# A minibinder against a DUF6894 domain-containing protein

A loop glutamate, two positions from an aspartate, marked an acidic edge of the site studied here, which also took in strand and helix surfaces. The target was a DUF6894 domain-containing protein from Sphingomonadaceae, possibly represented by just one domain. All structures and binding outcomes reported here were predicted by computation, not measured.

Target sequence: MPRYFFHLHECGTITPDVEGQELLDDSAAQVEALRLARNIMAGEIEGGRLCLLCRIEVHDAQGTMVMAMPFKDAVVVTGL

Starting binder sequence: QRLSETQGRLILRRIVRRLLANGALPPPKEDGSWEISTEELKAKLRRIGQSASQVDRLADFDAHQRSPRYHARFRLNAERGRLVISARRADEQ

A model of the two together, with the target as the first chain:
Amino acid sequence: MPRYFFHLHECGTITPDVEGQELLDDSAAQVEALRLARNIMAGEIEGGRLCLLCRIEVHDAQGTMVMAMPFKDAVVVTGL
Amino acid sequence: QRLSETQGRLILRRIVRRLLANGALPPPKEDGSWEISTEELKAKLRRIGQSASQVDRLADFDAHQRSPRYHARFRLNAERGRLVISARRADEQ
């Protein structure tokens, strides 16, 4: 199975994924990126913060960016 | 909610980075590691006004994937200007 790397970008700070994760395909990687973004956002909300400019960058084993998951695309914000 | 391995590692790395930025962790050992229990990690987060609930999610993740006697140890390797975060079982000391 291909290996994917999920790098967290937080407004100029990068938390790299050093080990990566084997997943079936790009669709599975997209689902993982969505879940990761939502988990990070949940923890931030508990601290009273939310940054919608953050993103997950998904790279393959060659270091090529396969996709990005902006936090704003991982949730629906209503009531603004 | 259950965490994937990638989610657990990145959440742990963010927690350690926040504690360092707030001066809540001592300098690492010469090998670039810290050894801290989940209970002390929660206490440190509370002292800097941060939620400790992410630590409970890491503990639940560990309990689901390992024996009930497993406990997480944190180790950072500062190599080539990068921080590598790992959780270690007690039997990997």

Each variant was made from the best design so far, called the parent, and compared with it. Target residues are marked as such; all others belong to the binder.

## The first helix and its surroundings

The first variant combined R9->V and R14->N in the first helix with Q50->M in a loop, and was expected to be a weaker binder. Neither it nor the starting design could be placed reliably on the target, so contacts offered no explanation. The starting design remained the parent.

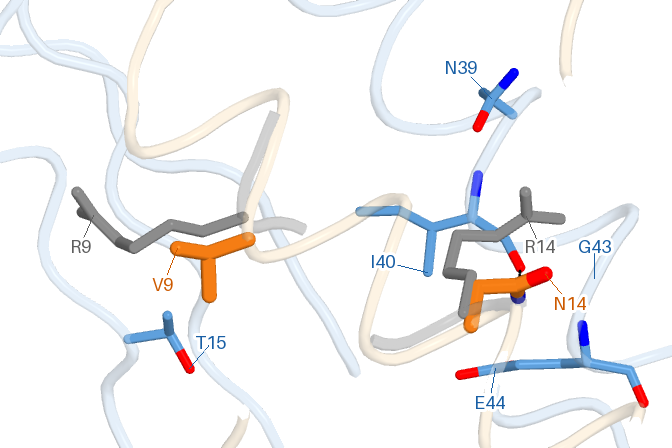
R14->N and R9->V near target T15, N39, I40 and E44, with the old binder laid onto the new pose, old side chains in gray, new ones in orange and target residues in blue. Dashes in these pictures mark polar contacts in a single prediction; the discussion ignores those that don't recur across predictions.

With E5->P and L10->M in the first helix and A90->L in a loop, the modelled interface improved. A defined pose emerged, in which M10 lay against target T15, P16, D17 and L36, while P5 grazed target Q21 and L90 made no lasting contact. Flexible methionine may have fitted this surface better than branched leucine, and proline may have helped start the helix, but neither effect was isolated. All three substitutions were carried forward.

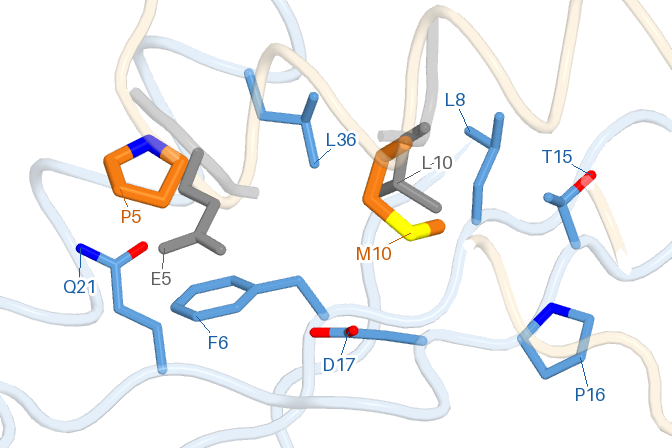
L10->M and E5->P with target F6, L8, T15, P16, D17, Q21 and L36.

I11->F in the first helix, L25->I in a loop and H71->R in the third strand were together predicted to boost binding. I11 had brushed target N39 and I40, and none of the new side chains engaged the target steadily. However, M10 traded target T15 and P16 for the hydrophobic target F6 and L8, while T6 gained target L36 and lost a backbone hydrogen bond to target Q21. The benefit may have come indirectly, from a reseated helix. This variant became the parent.

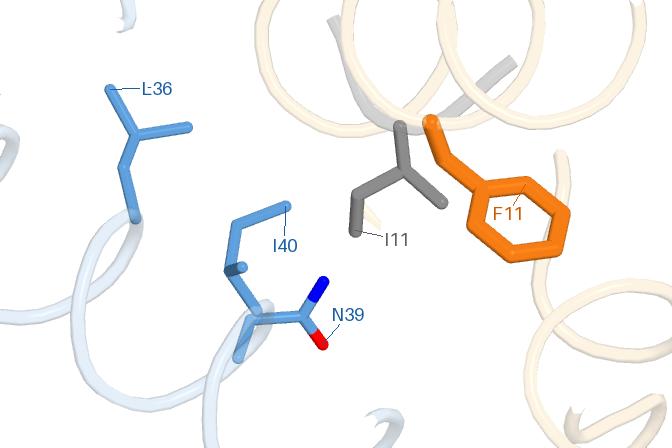
I11->F with target L36, N39 and I40.

## The hydrophobic patch and its acidic borders

The modelled interface deteriorated sharply with M10->I, T38->A and H64->Y. M10 had reached a hydrophobic patch formed by target F6, L8, L36, I40 and I56. Of these, I10 kept only target L8 and L36, and otherwise met the polar target T15 and D17, suggesting that a shorter, branched side chain lacked the reach. In the second strand, Y64 also lost the backbone hydrogen bond from H64 to target E19. Position 38 lay outside the interface, and the parent was kept.

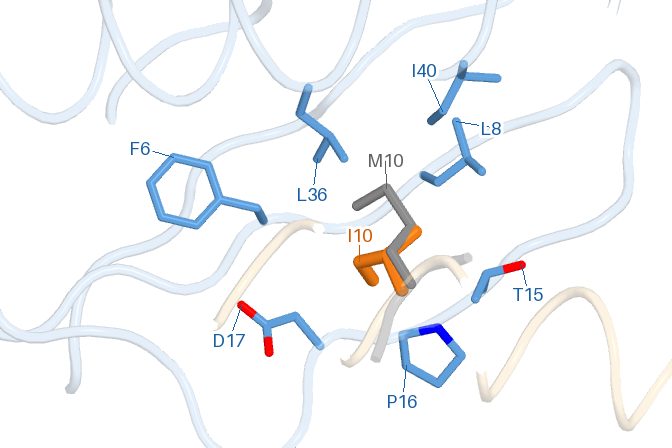
M10->I with target F6, L8, T15, D17, L36 and I40.

A variant carrying Q7->L, R17->A and W34->V was expected to be a much weaker binder and was dropped. L7 preserved contact with target L36 and added target N39. Farther along the helix, alanine removed R17's salt bridge to target E10, hydrogen bond to target T15 and packing against target T13. Those losses were a plausible cause, although replacing W34, a strand residue with no steady target contact, could also have loosened the fold.

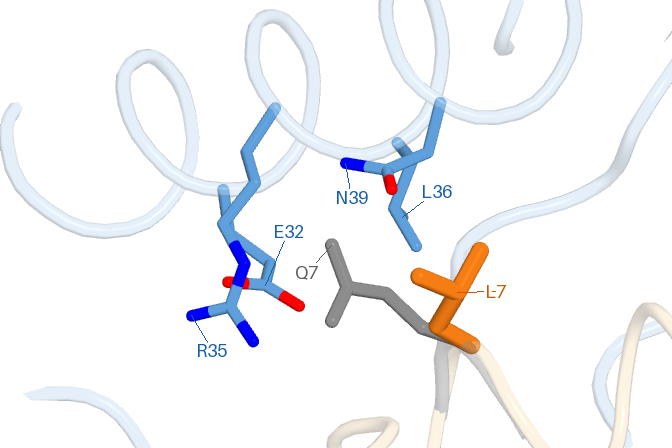
Q7->L with target E32, R35, L36 and N39.

R9->K with A63->K was predicted to diminish binding greatly, and neither was retained. The binder no longer settled in a reliable position. R9 had formed a salt bridge with target E19 and a hydrogen bond to the backbone of target G20, an arrangement that may need arginine's broad guanidinium group. A63 had only skimmed target E19, but lysine there could also have interfered.

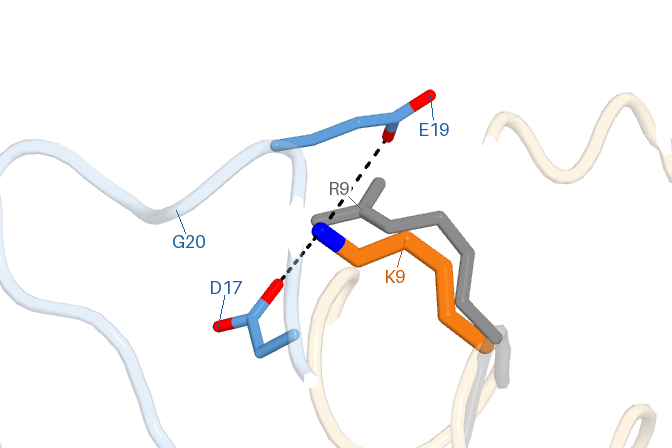
R9->K with target D17, E19 and G20.

Combining L3->R, M10->R and R14->K made the modelled interface deteriorate severely. No dependable pose remained, and the parent stood. Arginine at position 10 would have brought a charge into the hydrophobic patch, probably at considerable cost. R14 had bridged to target E10 and E44 while lying against target L8, T15 and I40, a double role that lysine might not reproduce. L3 had made only marginal contact with target N39.

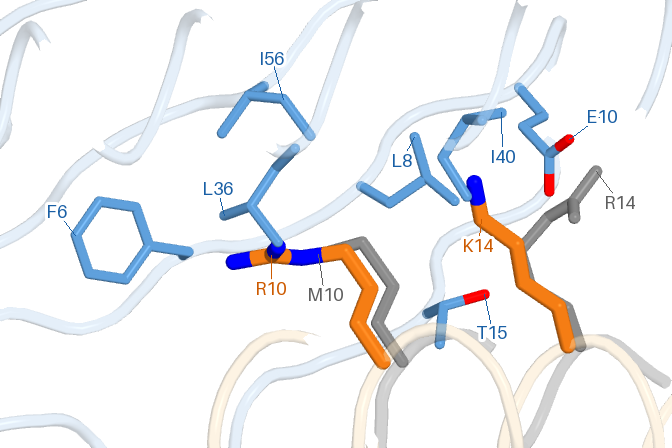
M10->R and R14->K, laid onto the parent's pose, with target F6, L8, E10, T15, L36, I40 and I56.

## The start of the helix and the polar loop

T6->W in the first helix, with S53->T and R57->Q in a loop, was expected to give a far weaker binder. The variant could not be positioned with confidence and was discarded. T6 had fitted against target F6 and L36 and hydrogen-bonded to target Q21, in a space perhaps too small for tryptophan. S53's hydrogen bond to target E46 was also at stake, whereas R57 had scarcely reached target N39.

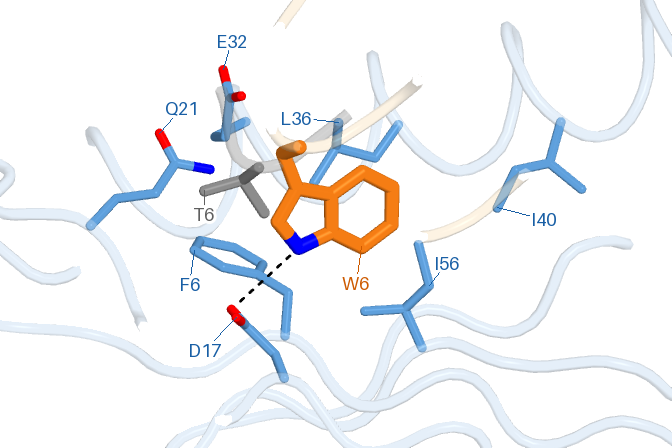
T6->W with target F6, Q21, E32 and L36.

Q1->Y, T6->A and Q54->V were predicted to diminish binding markedly and were not kept. The pose again became uncertain. Alanine and valine lack the polar groups with which T6 and Q54 could hydrogen-bond to target Q21 and N39, respectively; Q1 had no stable contact. Both results at position 6 fitted a preference for a small polar residue, though neither isolated it.

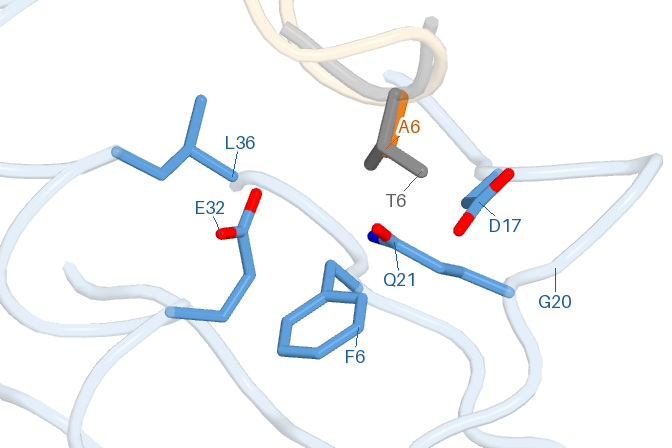
T6->A with target F6, D17, Q21 and L36.

## The basic face of the helix and the second strand

The variant with R13->K and F61->V was expected to be a stronger binder. K13 kept arginine's contact with target T15 and salt bridge to target E19, and added a hydrogen bond to the backbone of target P16. Q7 gained contact with target N39 and a hydrogen bond to the backbone of target R35. M10 regained target T15 but left target F6 and I40, and T6 left target L36. Lysine may have suited the target loop better, although position 61, which had no steady contact before or after, could have acted through the fold. Both substitutions entered the parent.

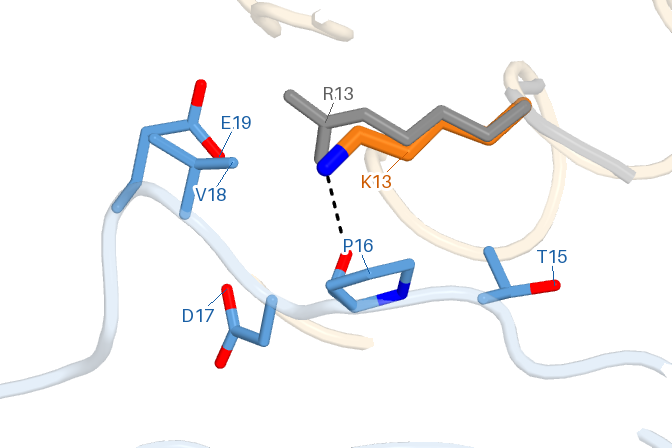
R13->K with target T15, P16, D17, V18 and E19.

With R18->A, D62->K and A63->S, the modelled interface deteriorated substantially, leaving the parent in place. Alanine relieved R18's proximity to the like charge of target R49 but gave up salt bridges to target E10 and E44. Around target E19, S63 gained a hydrogen bond, H64 lost one, and position 62 remained peripheral. The lost salt bridges probably outweighed the relief from repulsion.

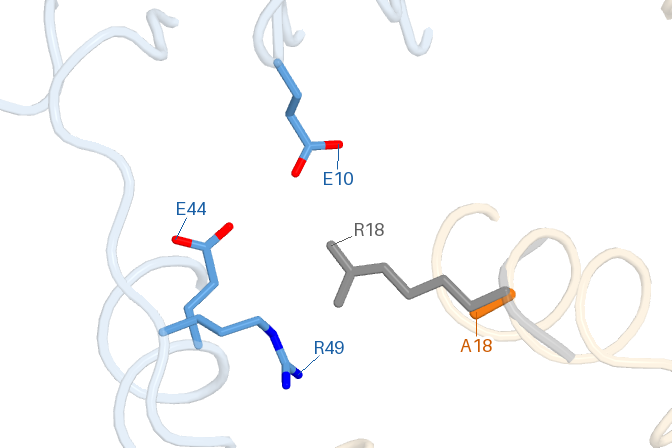
R18->A with target E10, E44 and R49.

R9->V, R14->Y and Q50->F were predicted to diminish binding steeply. The variant had no trustworthy placement and was set aside. In the parent, R9 paired with target D17 and E19, R14 paired with target E10 and E44, and Q50 hydrogen-bonded to target R49. Removing positive charge opposite both acidic clusters was a likely cause, consistent with the first variant.

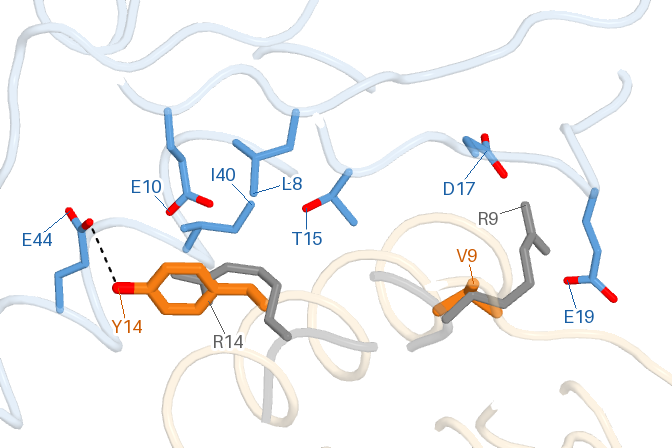
R14->Y and R9->V with target L8, E10, D17, E19 and E44.

The reversion K13->R, together with Q50->L and V61->E, was expected to yield a much weaker binder and was not adopted. No clear pose was found. K13's hydrogen bond to target P16 may have mattered, but arginine had been compatible with a defined interface in earlier parents. Suspicion therefore also fell on losing Q50's bond to target R49 and on placing a charge at a previously hydrophobic strand position.

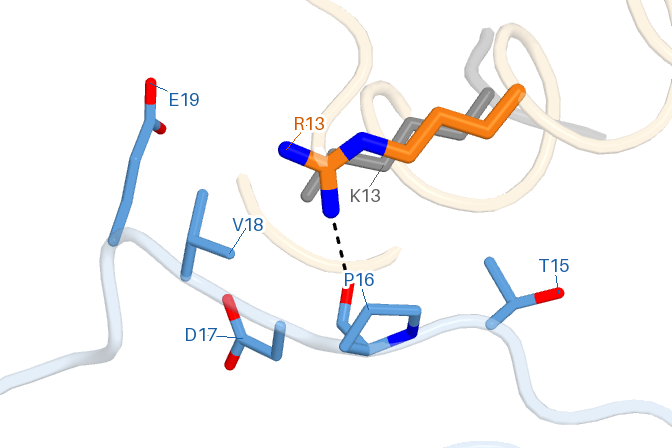
K13->R with target T15, P16, D17, V18 and E19.

S4->Y, R18->Y and Q54->N caused a large deterioration of the modelled interface, and none was kept. Y4 exchanged serine's hydrogen bond to target E32 for bonding and packing with target R35. Y18 hydrogen-bonded to target E10 but could not replace the salt bridges to target E10 and E44, and the shorter N54 lost the hydrogen bond to target N39. As with alanine, the result suggested that charge mattered at position 18.

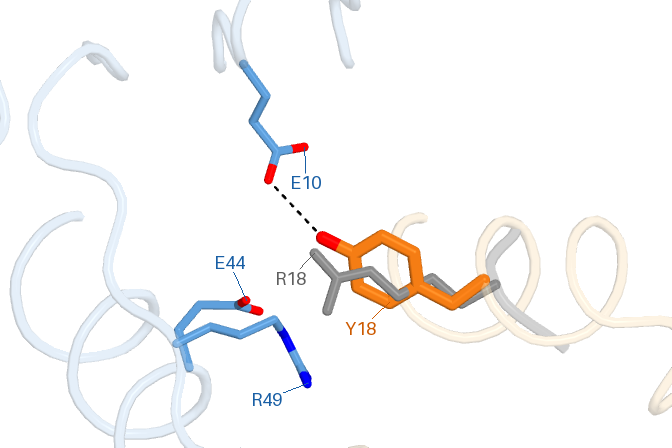
R18->Y with target E10, E44 and R49.

R9->K, this time with S51->F and D62->P, was predicted to diminish binding heavily. The pose became indeterminate, and the parent was retained. Phenylalanine removed the hydroxyl available to bond with target E46, and proline could have distorted the second strand beside target E19. Both K9 variants lost the pose, hinting that charge alone was insufficient opposite target D17, E19 and G20, although both carried other substitutions.

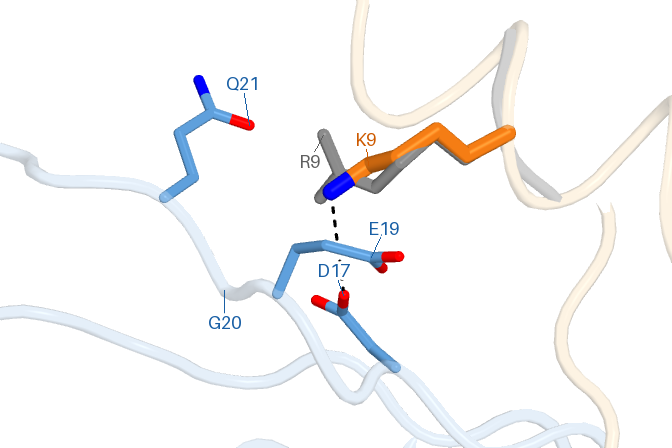
R9->K with target D17, E19, G20 and Q21.

R17->K with H64->N left predicted binding essentially unchanged. K17 only grazed target T13 and T15, where arginine had packed and hydrogen-bonded, while N64 preserved histidine's hydrogen bonding to target E19. R17's exact contacts thus seemed dispensable, at least with the charge retained. The parent was not replaced.

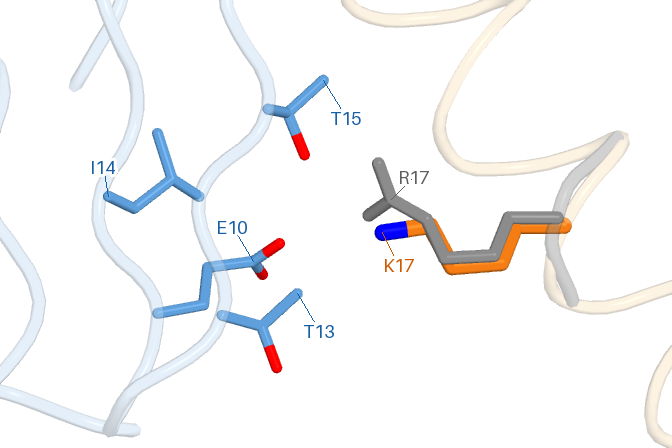
R17->K with target E10, T13, I14 and T15.

## The whole interface

The best design carried E5->P, L10->M, I11->F, R13->K, L25->I, F61->V, H71->R and A90->L. It had a confidently modelled interface and was expected to be a far stronger binder than the starting design.

Final binder sequence: QRLSPTQGRMFLKRIVRRLLANGAIPPPKEDGSWEISTEELKAKLRRIGQSASQVDRLADVDAHQRSPRYRARFRLNAERGRLVISARRLDEQ

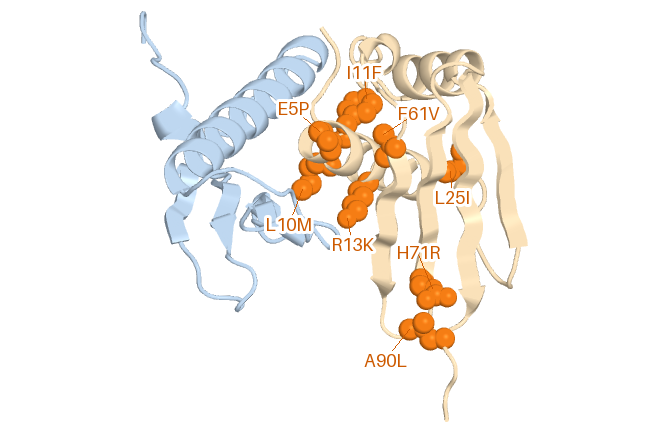
The final complex, with the target in pale blue, the binder in pale orange and side chains that differ from the start as orange spheres.

Because substitutions came in groups, preferences at single positions remained inferences. The predictions favored a helix with a flexible hydrophobic residue, M10, against target L8, T15 and L36, flanked by positive charges. On one side, R9 met target D17 and E19, and K13 met target P16 and E19; on the other, R14 and R18 met target E10 and E44. Polar side chains suited the rim: S4, T6 and Q7 bonded to target E32, Q21 and R35, and Q50, S51, S53 and Q54 served target R49, E46 and N39. Position 17 accepted arginine or lysine, and position 64 histidine or asparagine.

The predictions disfavored variants that neutralized arginines on this face, swapped R9 for lysine, put a branched or charged residue at position 10, or replaced the rim's hydrogen-bonding side chains with bulky or nonpolar ones.